Mutating a minibinder against a HigA family antidote protein

The target is a bacterial addiction module antidote protein of the HigA family.

Target sequence: MAKKLAPVHPGVYLRQTLAEIDISARQLALHIGTTPMRLSLVLRGLRPVSADLALRLERALGQSAGYWVNLQARYELETATDSVDLALTKIGLLTGIDGALASKKSVAAWAARI

Starting binder sequence: MEIIEEIIRFLEELERKYGPPYRDFIEEFRSAKSIEEAQRILDRLPFPPPEDPEDFRKLVRVVNRAMAKLRFEFASQ

Computed backbone of the complex, before any changes:
């Protein structure tokens, strides 16, 4: 049995914050100028934390927009990794490709700099 | 502040497991002179994330709890 943790949507953490400060989703939605339905979808993990929402959360909650965007990006990466696309496994590192033959020395130097 | 001590204890666990990034954060917290400085540290703390997803989950939970308490515990006085 795999014990892989499911990716955690940022809405889970936002729900935690709301519970800690005793603010309802409706109160937050109205405060930041969005609808309760739109915010509810985010809290349920059915809608992403957009940059626009992250900026509104920064103003309301004090955690930077970058904090929320980073949580969303982590979630998206983990979700994509869980459903590995076979095309991804065929992609290798670039090695001297611009139609010109690269010397082995030139390719090695490029690879070492990365 | 008890919440800051809780964070430091958790960071000590992460330091033992992952090393230097978390020692630096612990020193930043010990040097912080204001709630605002502590909040800025908390804001950066989960990124880059630790390799183990379970550790990341716990870290974000602790950070979020600490951020809420620091902001509202003192702002409401």
């Amino acid at each position: 049995m795999a014990k892989k943790l499911a990716p955690v949507h940022p809405g889970v953490y936002l729900r935690q914050t709301l519970a800690e400060i005793d603010i309802s989703a409706r109160q937050l939605a109205l405060h930041i100028g969005t609808t309760p339905m739109r915010l509810s979808l985010v809290l349920r993990g059915l809608r992403p934390v957009s940059a626009d929402l992250a900026l509104r959360l920064e103003r309301a909650l004090g955690q930077s927009a970058g904090y929320w965007v980073n949580l969303q990006a982590r979630y998206e990466l983990e979700t994509a990794t869980d459903s590995v696309d076979l095309a991804l496994t065929k992609i290798g590192l670039l090695t001297g490709i611009d139609g010109a033959l690269a010397s082995k020395k030139s390719v090695a130097a490029w690879a070492a700099r990365i | 502040m008890e919440i800051i001590e809780e964070i430091i204890r958790f960071l000590e666990e992460l330091e033992r497991k992952y090393g230097p990034p978390y020692r630096d954060f612990i020193e930043e917290f010990r040097s912080a002179k204001s709630i605002e400085e502590a909040q800025r540290i908390l804001d950066r703390l989960p990124f880059p994330p630790p390799e183990d997803p379970e550790d990341f989950r716990k870290l974000v939970r602790v950070v979020n709890r600490a951020m809420a308490k620091l902001r509202f515990e003192f702002a409401s006085q």

All structures and changes in binding described here come from computation, not from measurement.

Trial 1. The binder's F47M variant is predicted to bind worse than the baseline, the best design so far and for now the starting sequence. F47 reaches from a loop to lie against target Y67, N70 and L71. Methionine is also hydrophobic but lacks a flat, rigid ring, which may be why the variant cannot be placed reliably on the target.

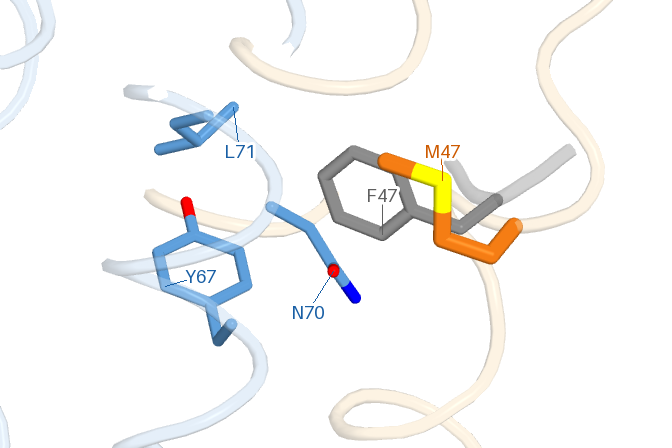
F47M beside target Y67, N70 and L71, with the old side chain gray, the new one orange and target residues blue. Here and below, any dashes link polar atoms that lie close in one sampled model; the text goes by what most predictions agree on, which may be fewer bonds.

Trial 2. Together, E54Y and K69P are affinity-reducing in the model. Both lie in the binder's helix 4, where E54 rests on target L5 and K69 only grazes target E20. The variant has no dependable bound structure. Proline tends to disrupt helices, making K69P a suspect, but the mutations are not tested separately.

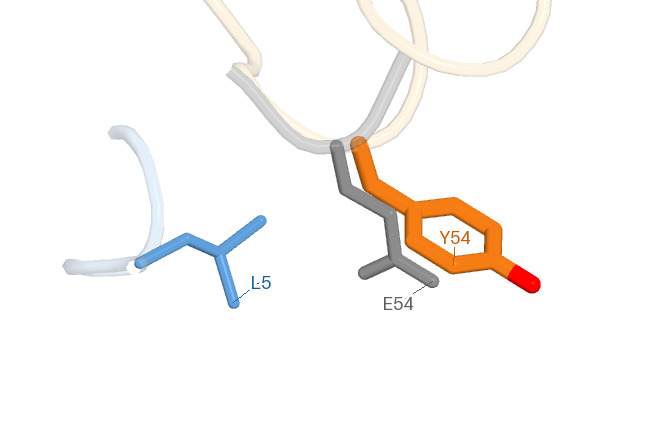
E54Y near target L5.

Trial 3. Computed against the baseline, V60A is negative for binding. V60, in helix 4, nestles against target Y13 and L71. Alanine probably leaves that hydrophobic space underfilled, although the variant's position is too uncertain to show it.

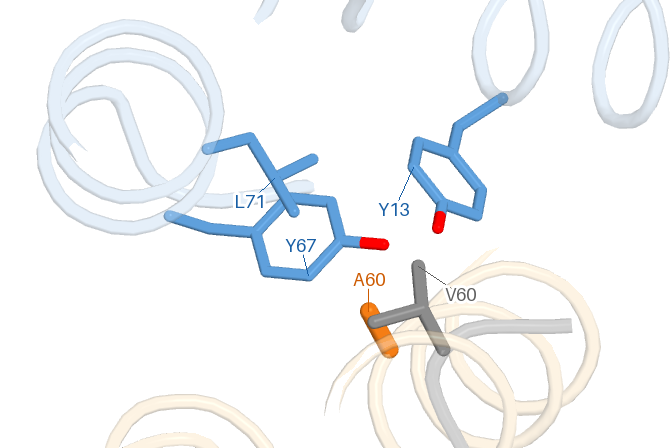
V60A with target Y13, Y67 and L71.

Trial 4. According to the prediction, the P53I and F56E variant binds far worse than the baseline. Early in helix 4, P53 just brushes target L5 and R74, while F56 lies against R74. No trustworthy complex emerges. Losing an aromatic ring beside that arginine could be costly even when the replacement carries a complementary charge, but P53I may share the blame.

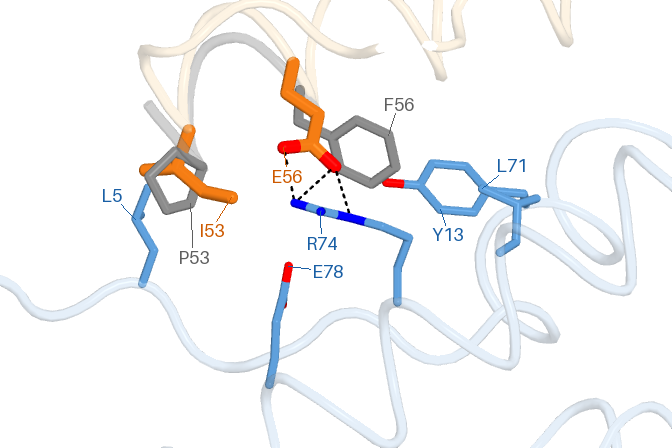
P53I and F56E near target L5, Y13, L71 and R74.

Trial 5. In the modelled complex, R71F is an affinity-enhancing mutation. R71, in helix 4, hydrogen-bonds to the backbone of target A60 and L61 and leans on L61. Phenylalanine gives up those bonds, keeps the L61 contact and reaches target I21, suggesting that this nonpolar patch prefers a ring to a charge. Elsewhere, binder N64, M67 and A68 gain packing on target Y13, Y67 and T17 respectively, while binder P46 and V63 lose touch with Y67. R71F joins the baseline.

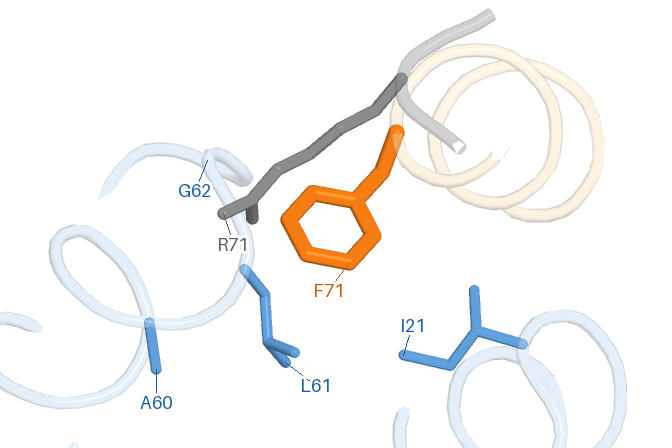
R71F among target I21, A60, L61 and G62.

Trial 6. V60A, computed against this new baseline, is strongly negative for binding. Valine still sits against target Y13 and L71, and shortening it again leaves no credible placement. The added ring at binder position 71 apparently cannot compensate.

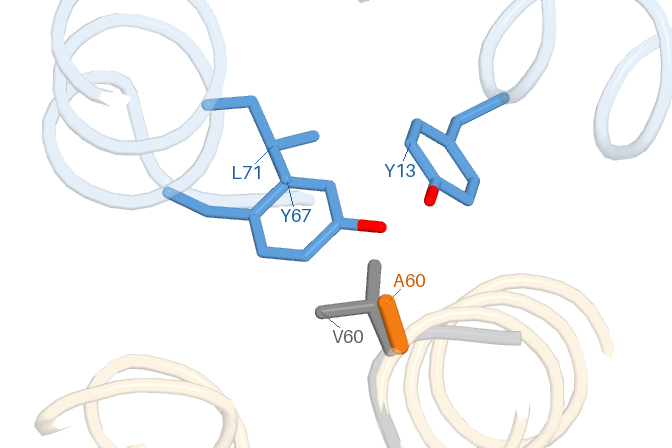
V60A beside target Y13, Y67 and L71.

Trial 7. The variant carrying D43S and R57W is predicted to bind far worse than the baseline. D43, in helix 3, hydrogen-bonds to target S64, and R57, in helix 4, touches target V8. Serine may be too short to keep the bond, or tryptophan too bulky beside the target's N-terminal loop. With both changed and the complex unresolved, the cause remains open.

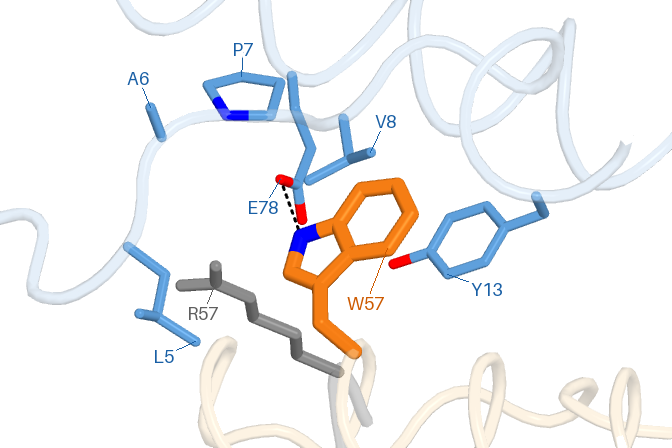
R57W near target L5, A6, P7, V8 and Y13.

Trial 8. M67F is roughly affinity-neutral in the model. The binder's M67, in helix 4, contacts target Q63 and Y67. Phenylalanine keeps Q63 and trades Y67 for G62, seemingly an even exchange. The baseline retains methionine.

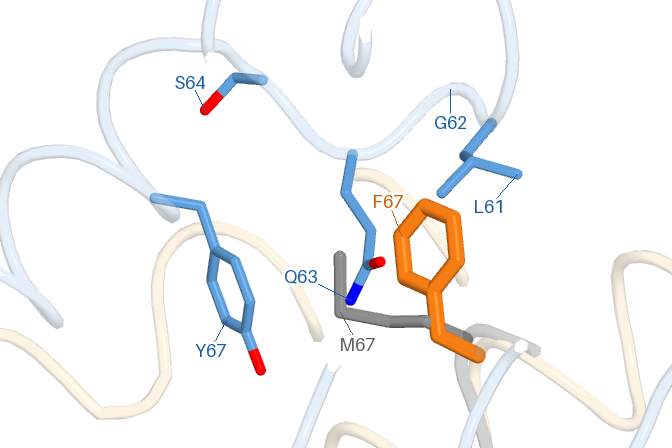
M67F with target G62, Q63, S64 and Y67.

Trial 9. For N64R, the computed outcome is strongly negative for binding. From the middle of helix 4, N64 hydrogen-bonds to the backbone of target Y13 and to Q16, T17, Q63 and Y67, also packing against Y13, Q16 and Y67. Its compact amide can both donate and accept hydrogen bonds. Arginine's much longer side chain only donates and probably cannot fit this network, and the variant finds no convincing binding position.

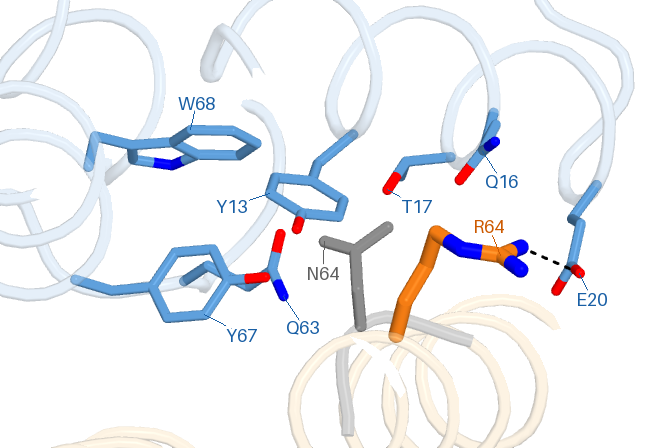
N64R amid target Y13, Q16, T17, Q63 and Y67.

Trial 10. According to the prediction, K69N binds worse than the baseline, in which K69 now forms a salt bridge with target E20. Asparagine is shorter and uncharged, so losing that attraction is a plausible cause, though the variant's own contacts are uncertain.

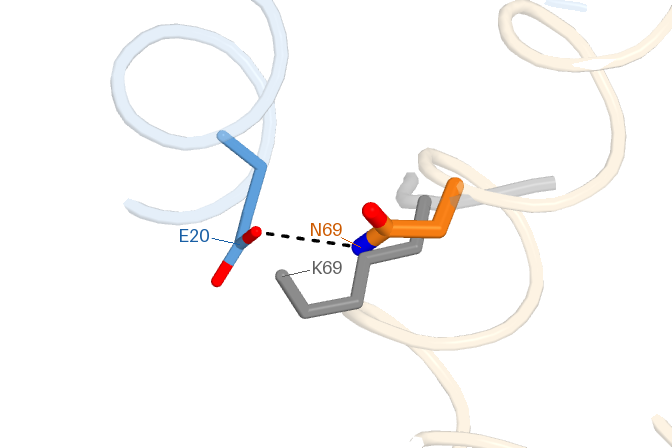
K69N opposite target E20.

Trial 11. In combination, V60N and M67I are strongly affinity-reducing in the model. V60N puts a polar amide where valine meets target Y13 and L71. M67I replaces the flexible chain against target Q63 and Y67 with a branched one less suited to a helix. No reliable complex results. The earlier sensitivity of V60 casts suspicion on V60N, but either mutation could contribute.

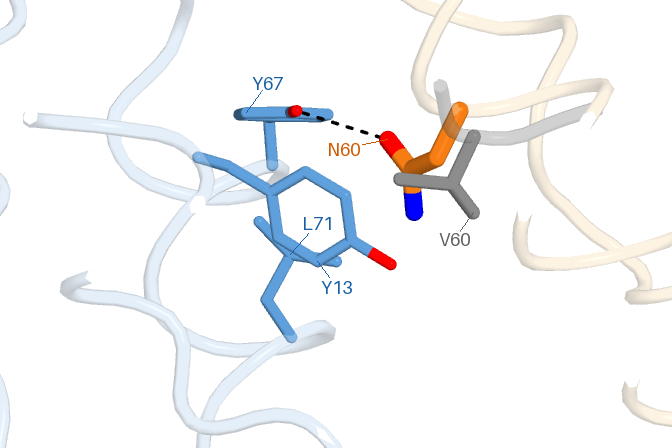
V60N with target Y13, Y67 and L71.

Trial 12. Computed against the baseline, A68N is negative for binding. A68, in helix 4, fits against target T17 and E20. Asparagine keeps those contacts and adds hydrogen bonds to T17, E20 and Q63, but the salt bridge from binder K69 to E20 disappears. New hydrogen bonds need not help: here they may not repay the lost bridge and the cost of burying a larger, polar group.

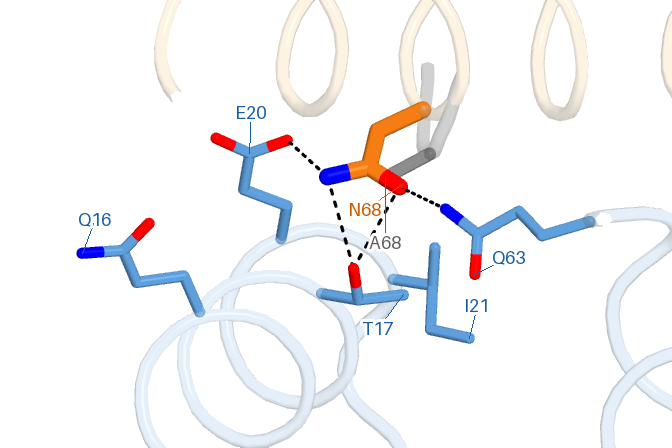
A68N among target T17, E20 and Q63.

Trial 13. The F47Y variant is predicted to bind worse than the baseline. Tyrosine preserves the ring that meets target Y67, N70 and L71 and adds only a hydroxyl, yet its placement is doubtful. The site may have neither room nor a partner for that polar tip.

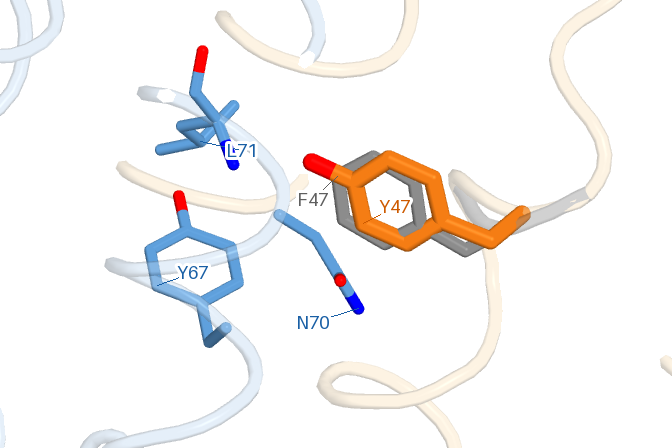
F47Y facing target Y67, N70 and L71.

Trial 14. For the modelled complex, R65K is an affinity-enhancing mutation. At this helix 4 position, arginine and lysine are both positive and both rest against target E20, so the contacts do not explain the gain. R65K is carried forward.

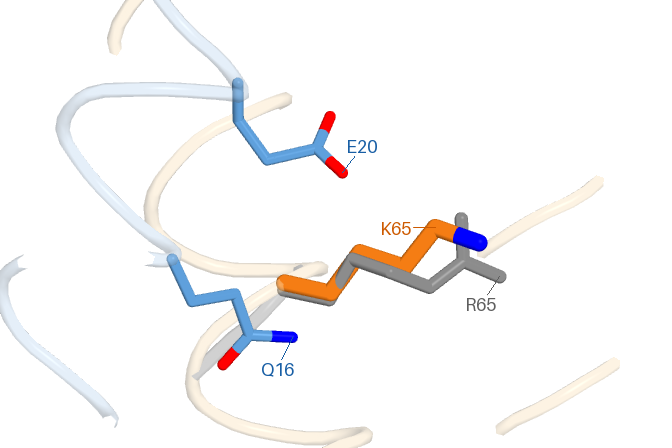
R65K near target Q16 and E20.

Trial 15. F47M, computed against the updated baseline, is strongly negative for binding. Removing the ring from target Y67, N70 and L71 again leaves the binder without a well-defined position, so hydrophobicity alone seems insufficient.

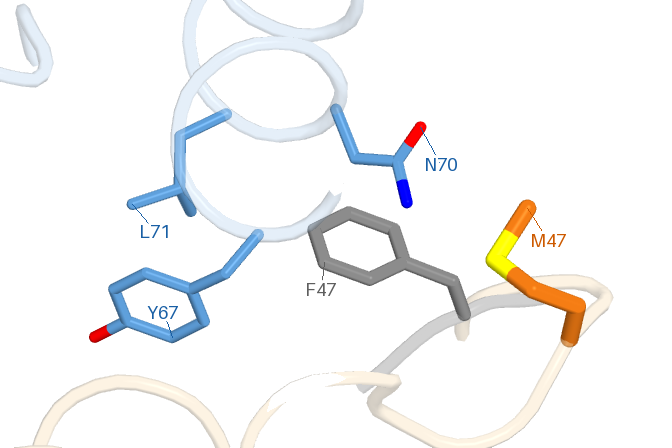
F47M against target Y67, N70 and L71.

Trial 16. According to the prediction, F47R binds far worse than the baseline. It brings a charge to the largely nonpolar surface of target Y67 and L71, beside N70, and yields no dependable complex. Taken with methionine and tyrosine, this suggests that the site needs both phenylalanine's shape and its lack of polarity.

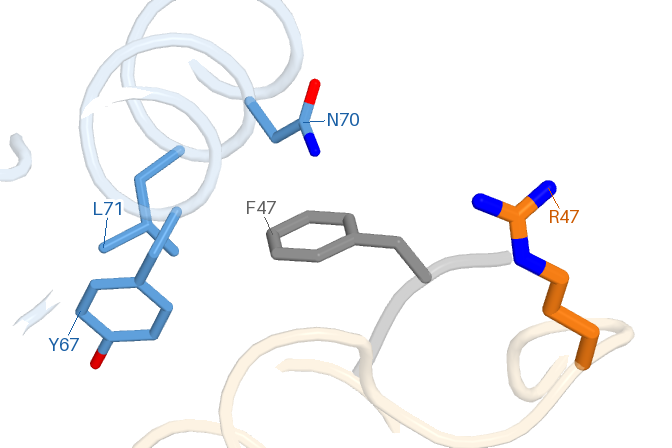
F47R, laid onto the earlier design's pose, with target Y67, N70 and L71.

Trial 17. A68V is affinity-reducing in the model. Valine keeps alanine's contact with target T17 but loses E20. Binder N64 also stops packing on target Y13, while binder F71 picks up target G62. Since both a polar and a nonpolar enlargement fare worse, position 68 probably has little room to spare.

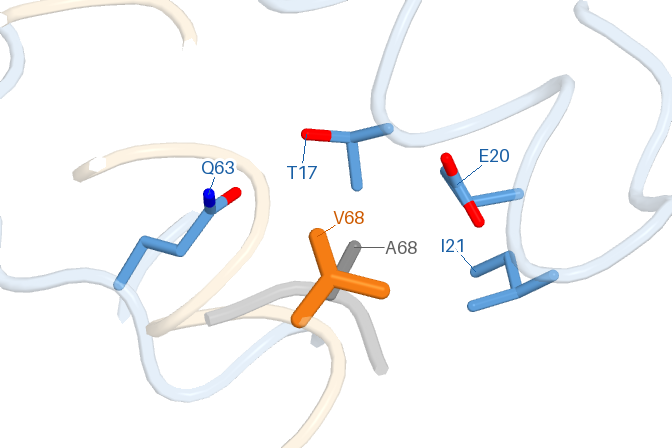
A68V beside target T17, E20 and I21.

Trial 18. The computed outcome of F72K is positive for binding. Late in helix 4, F72 touches target I21, and lysine maintains that contact. A positive charge may suit the neighborhood of target E20, but the unchanged contact does not establish a reason. F72K enters the baseline.

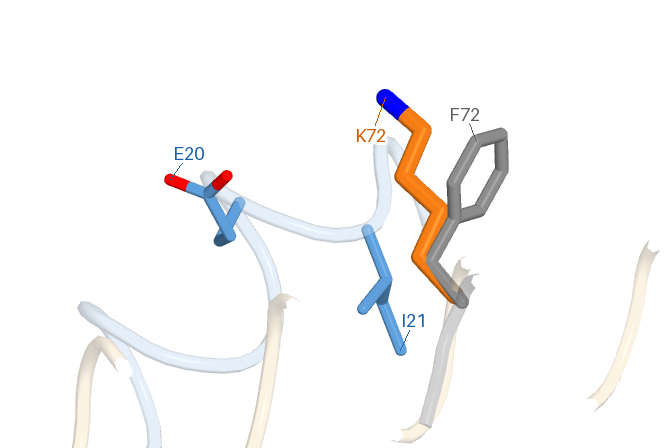
F72K near target E20 and I21.

Trial 19. The R57Q and M67F variant is predicted to bind better than the baseline. Glutamine preserves R57's packing on target L5 and V8 and adds a hydrogen bond to the backbone of target A6. F67 again keeps target Q63 and exchanges Y67 for G62, while binder D43 gains a hydrogen bond to target S64. M67F was neutral on an earlier baseline, which hints at R57Q as the source, but R57Q is never tested alone. Both are kept.

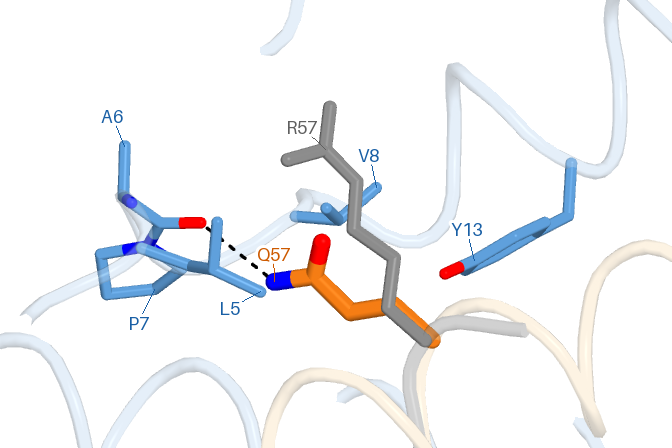
R57Q along target L5, A6, P7 and V8.

The best design overall combines R57Q, R65K, M67F, R71F and F72K. It is predicted to bind far better than the starting binder, with a confidently modelled interface.

Final binder sequence: MEIIEEIIRFLEELERKYGPPYRDFIEEFRSAKSIEEAQRILDRLPFPPPEDPEDFQKLVRVVNKAFAKLFKEFASQ

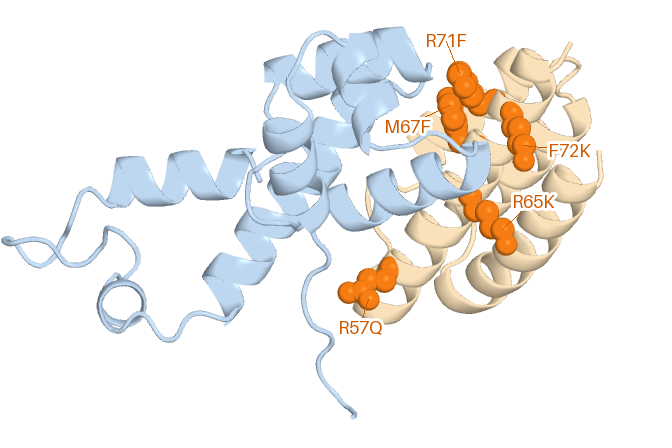
The final complex, with the target pale blue, the binder pale orange and side chains that differ from the start as orange spheres.

For this target, the predictions favor a binder that presents helix 4 with support from the preceding loop. Keep F47 against target Y67, N70 and L71, nonpolar V60 against target Y13 and L71, and the compact amide of N64 in the polar network around target Q16, T17, Q63 and Y67. Position 68 favors a small residue, position 69 a positive charge for target E20, and position 71 a hydrophobic ring for target I21 and L61.

Lysine is preferred at binder positions 65 and 72 for less clear reasons, although in the final model K72 hydrogen-bonds to the backbone of target E20. Position 67 accepts methionine or phenylalanine. Support for Q57 along the target's N-terminal loop, D43 at target S64 and F56 at target R74 comes only from paired mutations and the modelled contacts.

The predictions argue against replacing F47, even with tyrosine, shrinking V60, putting arginine at 64, enlarging A68, or giving up the salt bridge from K69.